Engineer: The target is an acylphosphatase-like domain-containing protein from Rhodobacterales, and the binder is a nanobody.

Target sequence: MQMAASEATEHFRITGDVGAAGFAAWITRHARKLGLRGAVLAQDAGQIDVIASGPPDLLDALSLGCSLGPQEVWVEKIERTPATALRVNDFSSMPA

Starting nanobody: EVQLVESGGGLVQAGGSLRLSCVASGIDLSINIMAWYRQPPGNERDWVATIFDDFIAYADSVKGRFTVSRDNAKNTLYLQMNSLEPEDTATYYCWDYNSRIWGQGTLVTVSS

Modelled complex:
Amino acid sequence: MQMAASEATEHFRITGDVGAAGFAAWITRHARKLGLRGAVLAQDAGQIDVIASGPPDLLDALSLGCSLGPQEVWVEKIERTPATALRVNDFSSMPA
Amino acid sequence: EVQLVESGGGLVQAGGSLRLSCVASGIDLSINIMAWYRQPPGNERDWVATIFDDFIAYADSVKGRFTVSRDNAKNTLYLQMNSLEPEDTATYYCWDYNSRIWGQGTLVTVSS
Repeated sequence: MQMAASEATEHFRITGDVGAAGFAAWITRHARKLGLRGAVLAQDAGQIDVIASGPPDLLDALSLGCSLGPQEVWVEKIERTPATALRVNDFSSMPA
Repeated sequence: EVQLVESGGGLVQAGGSLRLSCVASGIDLSINIMAWYRQPPGNERDWVATIFDDFIAYADSVKGRFTVSRDNAKNTLYLQMNSLEPEDTATYYCWDYNSRIWGQGTLVTVSS
């Protein structure tokens, strides 16, 4: 019996001092290590938006990872909301 | 094969409006993450807006002036640009997050 690892898709709105150029790539690397699908959708100095699909436990792990972040950023808050299921095979970053 | 073709650019006076189109083939825009970017002359590409399903986000520099929309029946992404400023002069590109394909771009020139 395989317990279906139910997939969820969530939008993560990450606010704080989060505009460091490397943060989007950092998020992408960590999401890929977790096996999540999705993308970094947008990044400004105070906000980065991520959409991610996968098992809820792994989405929790991504949220925790982002809240700790690399030393160049300071995450104040992460808001998670349900979102439409993705049809992507990997995790994308914003173009270079 | 994925192709994106931008159109609608041109010369416009400051304060004016333009609507850009990005016609897609080889993908279904209704389910993809799509974005508009722009490249000012002599500069790097800047993010303008992203749309995915009900999620829409804009760069601070264009909020309130630009609106992204799509027509799923025509598989076309739009960028309505109002209250244009000379600083909006750039080549505008649409981009598909899934395939990582750019369009060829459409030039917008805003004269003062």

Where do they meet?

Analyst: On the target's strands around His11, Leu41 and Ile51, and its loops from Ala83 to Pro95. The nanobody uses all three binding loops (CDRs) and part of its framework. Numbering is sequential along each chain, rather than by an antibody scheme. Every structure and binding effect here is a computer prediction, not a measurement.

Engineer: The starting nanobody is our working design, the one each variant must beat. What about changing its alanine 57 to valine and tyrosine 97 to tryptophan?

Analyst: Ala57, in CDR2, grazes target Ala42. Tyr97, in CDR3, touches target Ala39 and Leu41 and hydrogen-bonds with Leu41 and Ser92. The variant ranks about level, so the working design stays. Val57 meets target Ala42 and Asp49, while Trp97 trades Leu41 and the hydrogen bonds for contact with Ser92 and Met94. Gains and losses may cancel.

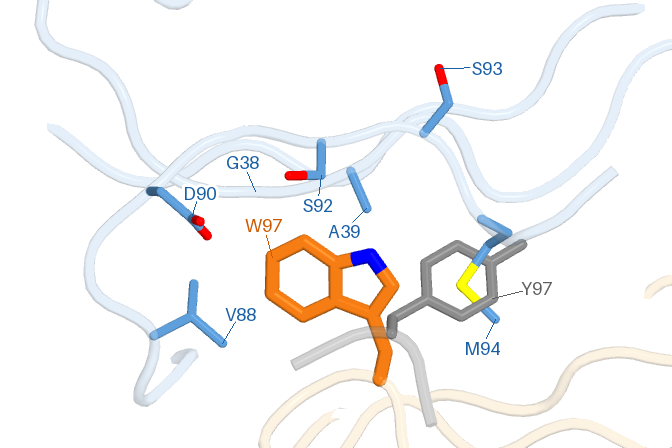
Tyrosine 97 to tryptophan near target Ala39, Ser92 and Met94, with the old side chain gray, the new one orange and target residues blue. Only one of the repeated predictions is pictured each time, with dashes for its possible hydrogen bonds; the description keeps to bonds found in a majority of the models.

Engineer: And phenylalanine 55 to threonine with asparagine 98 to lysine?

Analyst: Phe55, in CDR2, rests against target His11, Leu41 and Asp49, and Asn98, in CDR3, hydrogen-bonds to the backbone of target Arg87. This scores far below the working design, with no reliable binding arrangement predicted. Losing nonpolar surface or bringing a positive charge near Arg87 could be responsible.

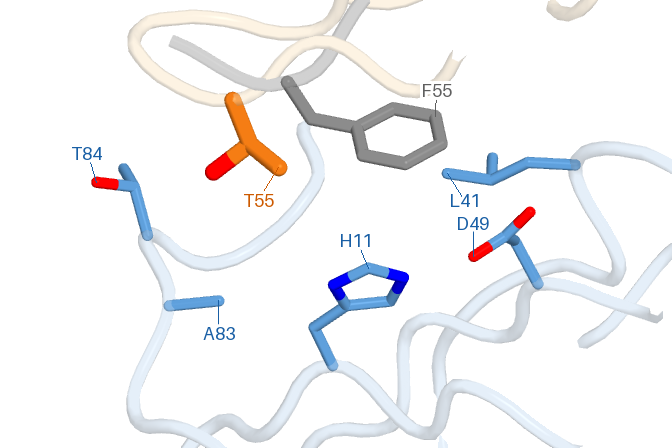
Phenylalanine 55 to threonine near target His11, Leu41 and Asp49.

Engineer: What about phenylalanine 55 to isoleucine and tyrosine 97 to phenylalanine?

Analyst: Both original rings touch target Leu41, and Tyr97 also hydrogen-bonds to its backbone. The variant ranks far better and becomes the working design. Ile55 touches only target His11, and Phe97 only Leu41. Elsewhere, binder Asp60 and Arg100 gain hydrogen bonds to target Asp44 and Ser93. Smaller side chains may let the nanobody settle more comfortably, though this pair cannot show which substitution matters.

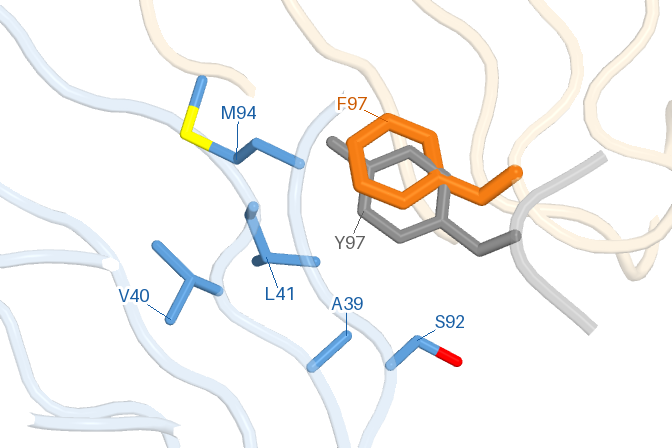
Tyrosine 97 to phenylalanine near target Ala39, Leu41 and Met94.

Engineer: Within CDR2, how do threonine 50 to phenylalanine and phenylalanine 52 to tyrosine fare?

Analyst: Thr50 hydrogen-bonds to the backbone of target Leu41, and Phe52 lies against target Ile51, Thr84 and Leu86. The ranking is essentially unchanged, so neither is kept. Tyr52 adds hydrogen bonds to the target backbone at Thr84 and Ala85. Phe50 covers more surface but lacks threonine's bond, and binder Phe97 leaves Leu41, possibly offsetting the gains.

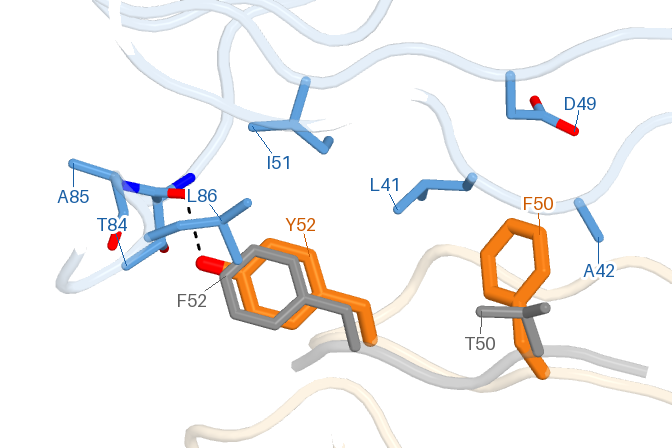
Threonine 50 to phenylalanine and phenylalanine 52 to tyrosine near target Leu41, Thr84 and Leu86.

Engineer: Suppose we change phenylalanine 52 to methionine and isoleucine 55 to valine?

Analyst: Phe52 covers the target's Ile51, Thr84 and Leu86 patch, and Ile55 touches its His11. The result ranks far worse. Met52 retains only Ile51, and Val55 makes no lasting contact. A flexible chain probably covers that patch less well than a ring, and valine may be too short.

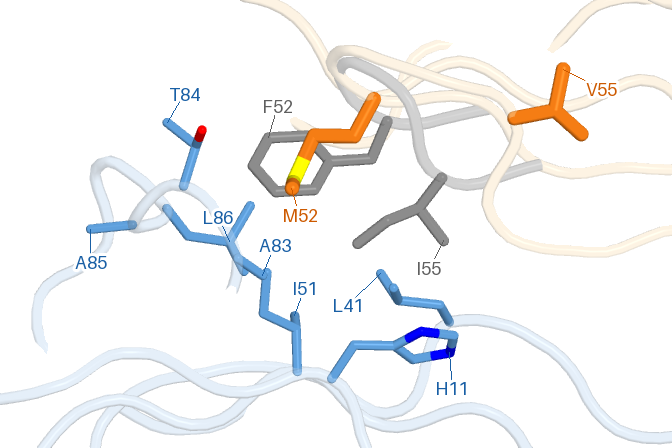
Phenylalanine 52 to methionine and isoleucine 55 to valine near target His11, Ile51 and Leu86.

Engineer: And threonine 50 to glutamate with tryptophan 95 to tyrosine?

Analyst: Thr50 bonds to target Leu41, while Trp95, in CDR3, sits against target Pro95. The variant scores far below the working design and cannot be placed with confidence. Burying a charge beside leucine is a plausible cost, though the smaller ring could also matter.

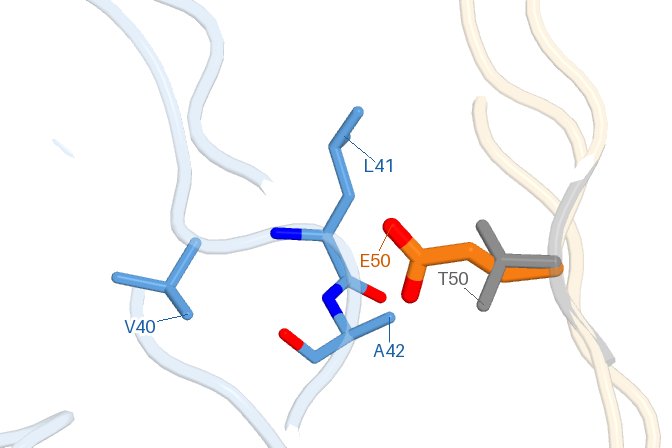
Threonine 50 to glutamate, laid onto the working design's pose, near target Val40, Leu41 and Ala42.

Engineer: What about threonine 50 to leucine with alanine 57 to aspartate?

Analyst: Thr50 has its Leu41 bond, and Ala57 brushes target Arg13, Ala42 and Asp49. This ranks about even, leaving the working design unchanged. Leu50 swaps the bond for nonpolar contact with target Leu41, Ala42 and Met94. Asp57 hydrogen-bonds to target Gln47 but approaches the negative Asp49, so each substitution seems a trade.

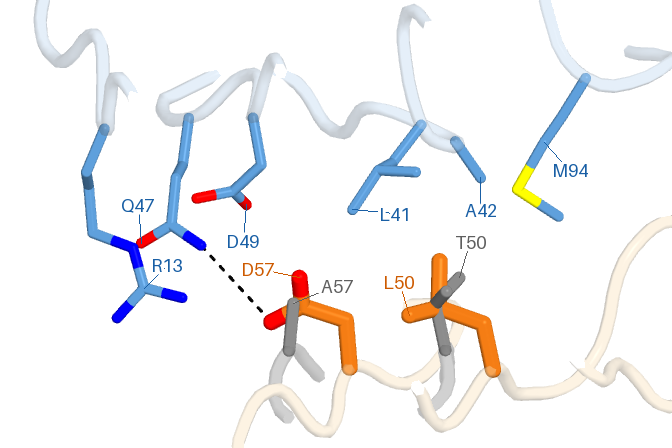
Threonine 50 to leucine and alanine 57 to aspartate near target Leu41, Gln47 and Asp49.

Engineer: How about phenylalanine 52 to proline and aspartate 53 to glutamate?

Analyst: Both CDR2 residues touch target Thr84, Asp53 through a hydrogen bond, and Phe52 also covers Ile51 and Leu86. Together the substitutions rank far worse. Neither new residue holds a contact. Binder Asp54 takes over bonding to Thr84, but that apparently cannot make up for the missing ring.

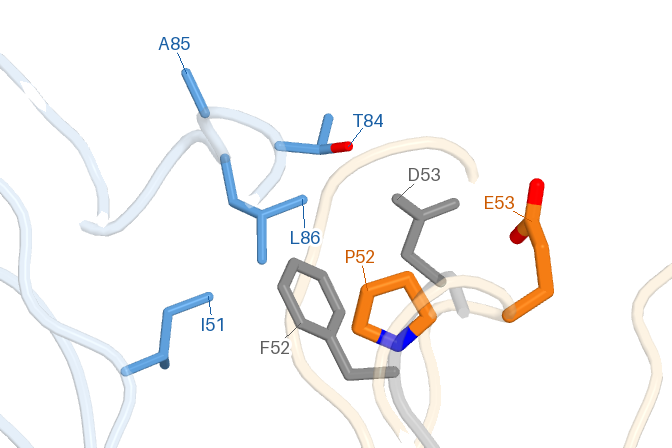
Phenylalanine 52 to proline and aspartate 53 to glutamate near target Ile51, Thr84 and Leu86.

Engineer: What does isoleucine 55 to phenylalanine do alone?

Analyst: Ile55 touches just target His11. Restoring the original ring scores far below the working design. Phe55 adds target Leu41 and Asp49, while binder Phe97 loses Leu41. Isoleucine therefore matters to the earlier gain, perhaps because the ring crowds this spot.

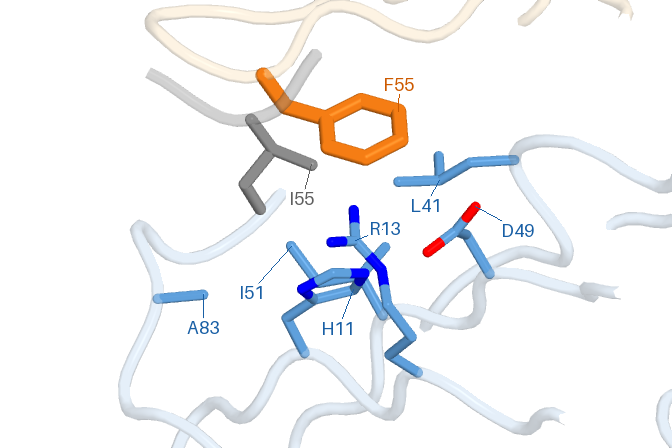
Isoleucine 55 to phenylalanine near target His11, Leu41 and Asp49.

Engineer: And asparagine 98 to serine?

Analyst: In the working design, Asn98 no longer has a consistent target partner. The variant scores above it and takes its place. Ser98 has no such partner either, so contacts do not explain the improvement.

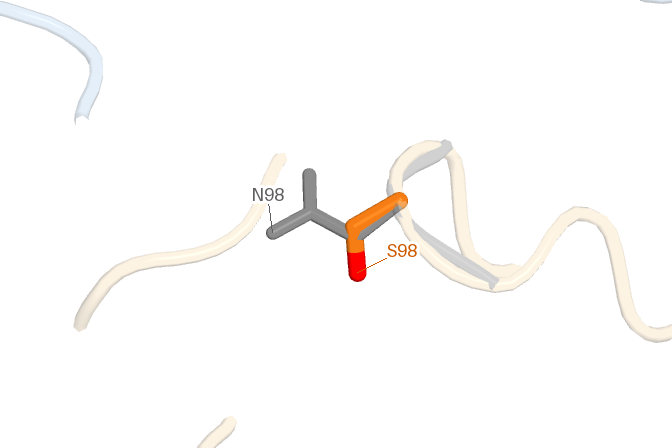
Asparagine 98 to serine, with no target residue close enough to draw.

Engineer: What happens with alanine 57 to threonine and phenylalanine 97 to tryptophan?

Analyst: Ala57 skims target Arg13, Ala42, Gln47 and Asp49, and Phe97 now rests against target Ala39 and Met94. The pair ranks worse. Thr57 hydrogen-bonds to Gln47 and Asp49, and Trp97 adds target Ser92 and Ser93, but binder Ile56 loses its backbone bond to target Arg13. The extra bulk may disturb the fit.

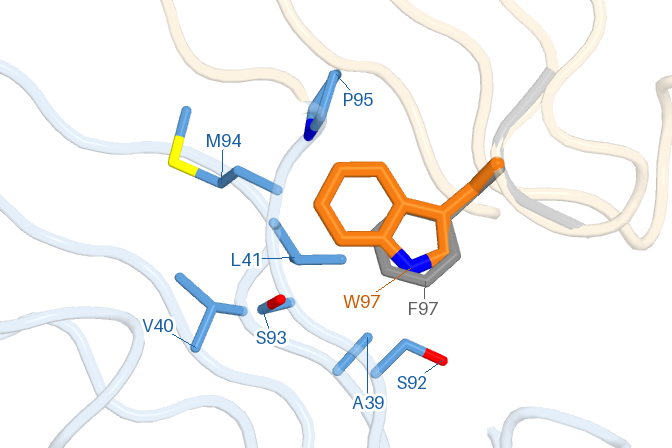
Phenylalanine 97 to tryptophan near target Ala39, Ser92, Ser93 and Met94.

Engineer: With Ser98 in place, what about isoleucine 55 to phenylalanine?

Analyst: Ile55 still touches only target His11. Once again the ring ranks far worse. It reaches target Leu41 and Asp49 with no contacts lost elsewhere, so touching more of the target is evidently no guarantee of a better fit.

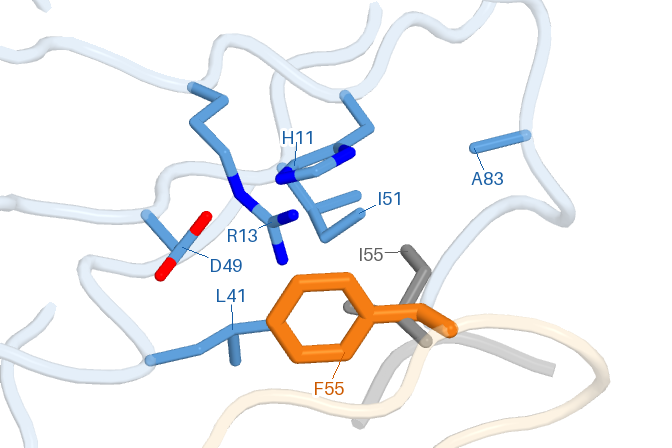
Isoleucine 55 to phenylalanine in the Ser98 design, near target His11, Leu41 and Asp49.

Engineer: And phenylalanine 97 to tryptophan by itself?

Analyst: Phe97 lies against target Ala39 and Met94. This variant scores below the working design. Trp97 keeps both and adds target Ser92, so lost contacts are not the explanation. The larger ring may suit this space less well.

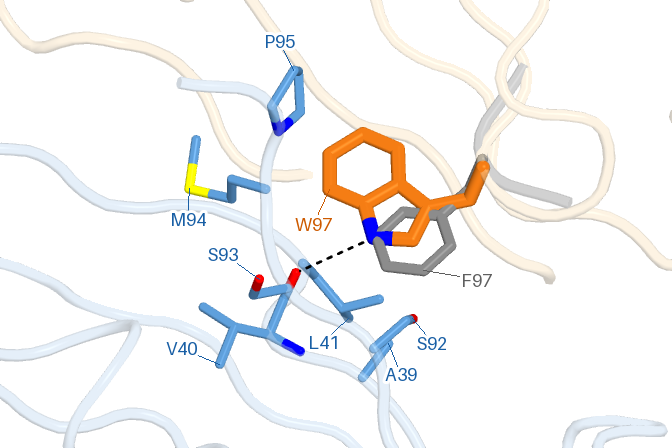
Phenylalanine 97 to tryptophan near target Ala39, Ser92 and Met94.

Engineer: How do phenylalanine 52 to tyrosine and isoleucine 56 to tyrosine fare?

Analyst: Phe52 covers target Ile51, Thr84 and Leu86, and Ile56, also in CDR2, bonds through its backbone to target Arg13. The variant ranks better and is the new working design. Tyr56 preserves that bond. Tyr52 keeps the ring contacts and hydrogen-bonds to the target backbone from Thr84 to Leu86. Its hydroxyl plausibly helps, though Tyr56 may contribute too.

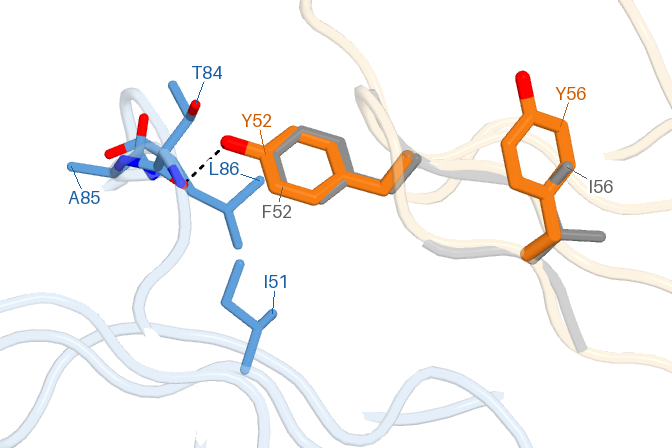
Phenylalanine 52 to tyrosine and isoleucine 56 to tyrosine, with target Ile51, Thr84, Ala85 and Leu86.

Engineer: What about alanine 57 to tryptophan with phenylalanine 97 to tryptophan?

Analyst: Ala57 only brushes the target around Ala42 and Asp49, while Phe97 now contacts target Leu41 and Met94. This scores far below the working design. Trp97 leaves Leu41, and Trp57 reaches target His11, Leu41, Asp49 and Ile51. Binder Tyr52 loses Ile51 and its bonds to Thr84 and Leu86, suggesting the added bulk displaces it.

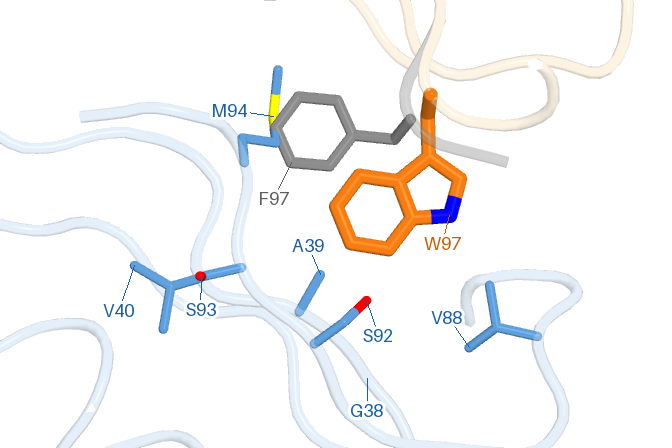
Phenylalanine 97 to tryptophan near target Ala39, Ser93 and Met94.

Engineer: And threonine 50 to lysine with tyrosine 56 to histidine?

Analyst: Thr50 hydrogen-bonds to target Leu41, and Tyr56 to target Arg13. The variant ranks far worse, with no dependable pose. As with glutamate, a charge at 50 may suit its nonpolar surroundings poorly, but His56 cannot be ruled out.

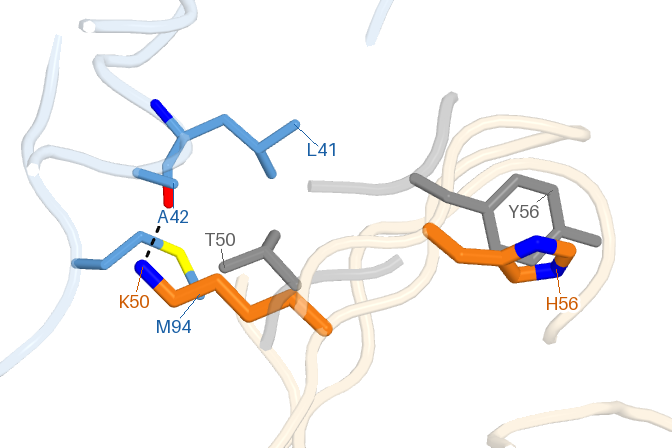
Threonine 50 to lysine and tyrosine 56 to histidine, with target Leu41, Ala42 and Met94.

Engineer: What does tyrosine 52 to methionine do alone?

Analyst: Tyr52 touches target Ile51 and bonds along Thr84 to Leu86. Methionine scores far below it. Met52 retains Ile51 and Leu86 but loses the hydrogen bonds, and binder Ile33 slips off Leu86. Nonpolar character alone seems insufficient here.

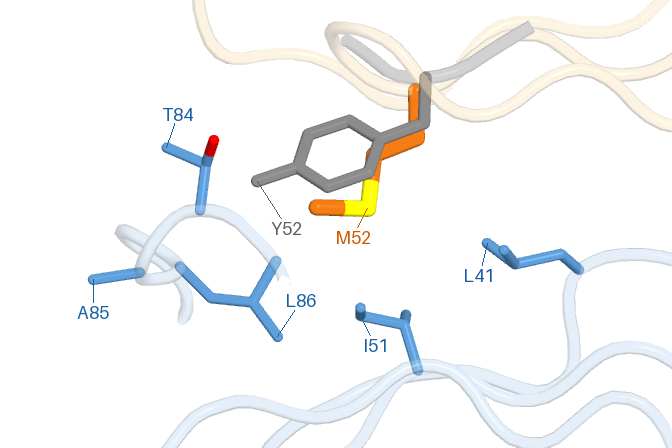
Tyrosine 52 to methionine near target Ile51, Thr84, Ala85 and Leu86.

Engineer: How about tyrosine 56 to phenylalanine and tyrosine 58 to proline?

Analyst: Tyr56 has its backbone bond to target Arg13, and Tyr58, in CDR2, grazes target Asp44. The pair ranks worse. Phe56 keeps the bond, Pro58 makes no stable contact, and binder Phe97 loses target Leu41. Proline may distort the backbone, although the missing hydroxyl could also count.

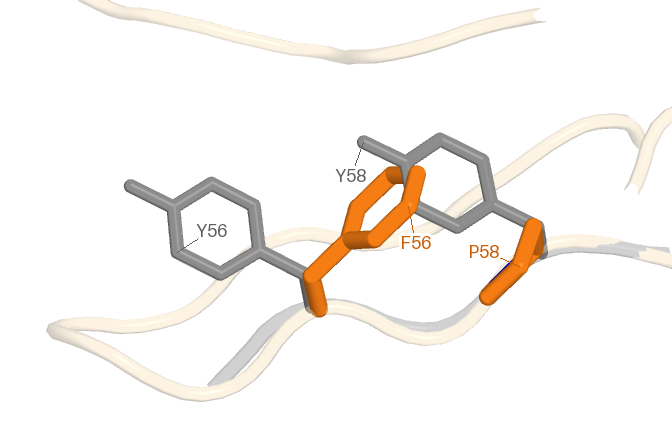
Tyrosine 56 to phenylalanine and tyrosine 58 to proline, with no target residue close enough to draw.

Engineer: And isoleucine 33 to tyrosine with tyrosine 52 to proline?

Analyst: Ile33, in CDR1, touches target Leu41 and Leu86, beside the patch Tyr52 covers. The variant scores below the working design. Pro52 loses contact, while Tyr33 reaches target Ile51 and hydrogen-bonds to the Thr84 backbone. A ring from the neighboring loop may partly replace the lost one.

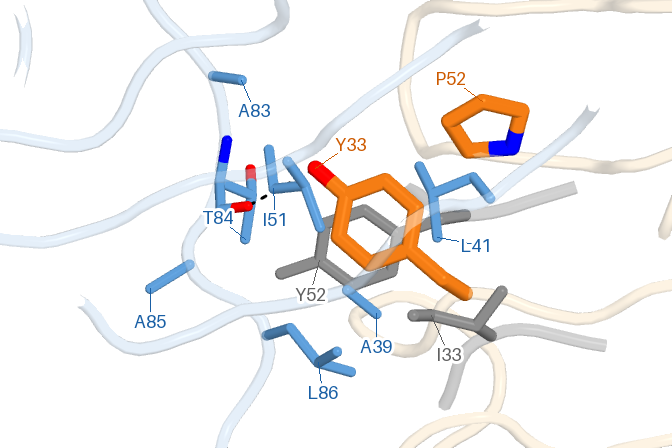
Isoleucine 33 to tyrosine and tyrosine 52 to proline near target Leu41, Ile51, Thr84 and Leu86.

Engineer: Which design comes out best overall?

Analyst: The one carrying Tyr52, Ile55, Tyr56, Phe97 and Ser98. It ranks far better than the start, and its interface is predicted with confidence.

Final sequence: EVQLVESGGGLVQAGGSLRLSCVASGIDLSINIMAWYRQPPGNERDWVATIYDDIYAYADSVKGRFTVSRDNAKNTLYLQMNSLEPEDTATYYCWDFSSRIWGQGTLVTVSS

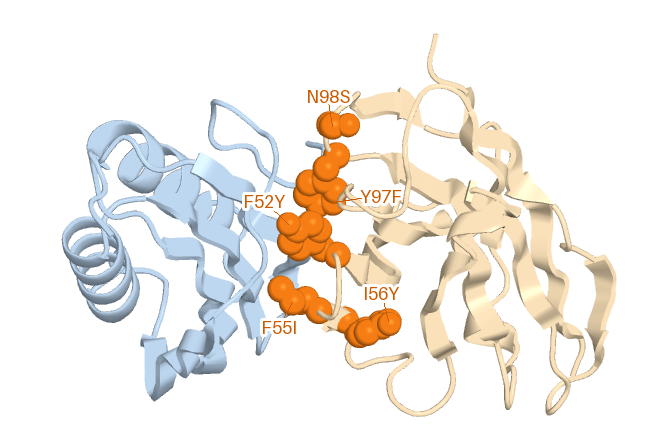
The whole final complex, with the target pale blue, the binder pale orange and side chains that differ from the start as orange spheres.

Engineer: So what does this target want from a binder?

Analyst: The predictions favor an aromatic ring at binder position 52, covering target Ile51, Thr84 and Leu86, with tyrosine adding hydrogen bonds to the target backbone. They prefer isoleucine at 55 against target His11, and phenylalanine at 97 against target Leu41 and Met94. Binder Thr50 and Tyr56 hydrogen-bond to the target's strands, while binder Ile33 covers Leu41 and Leu86, and binder Tyr37, Trp95 and Trp102 surround target Pro95. Serine is favored over asparagine at 98, for reasons the contacts leave open.

They disfavor methionine at 52, phenylalanine at 55 and tryptophan in place of Phe97. With less certainty, because these come only in pairs, they also argue against charge at 50, proline at 52 or 58, and tryptophan at 57. Side chains that fit tend to do better here than bulkier ones that touch more.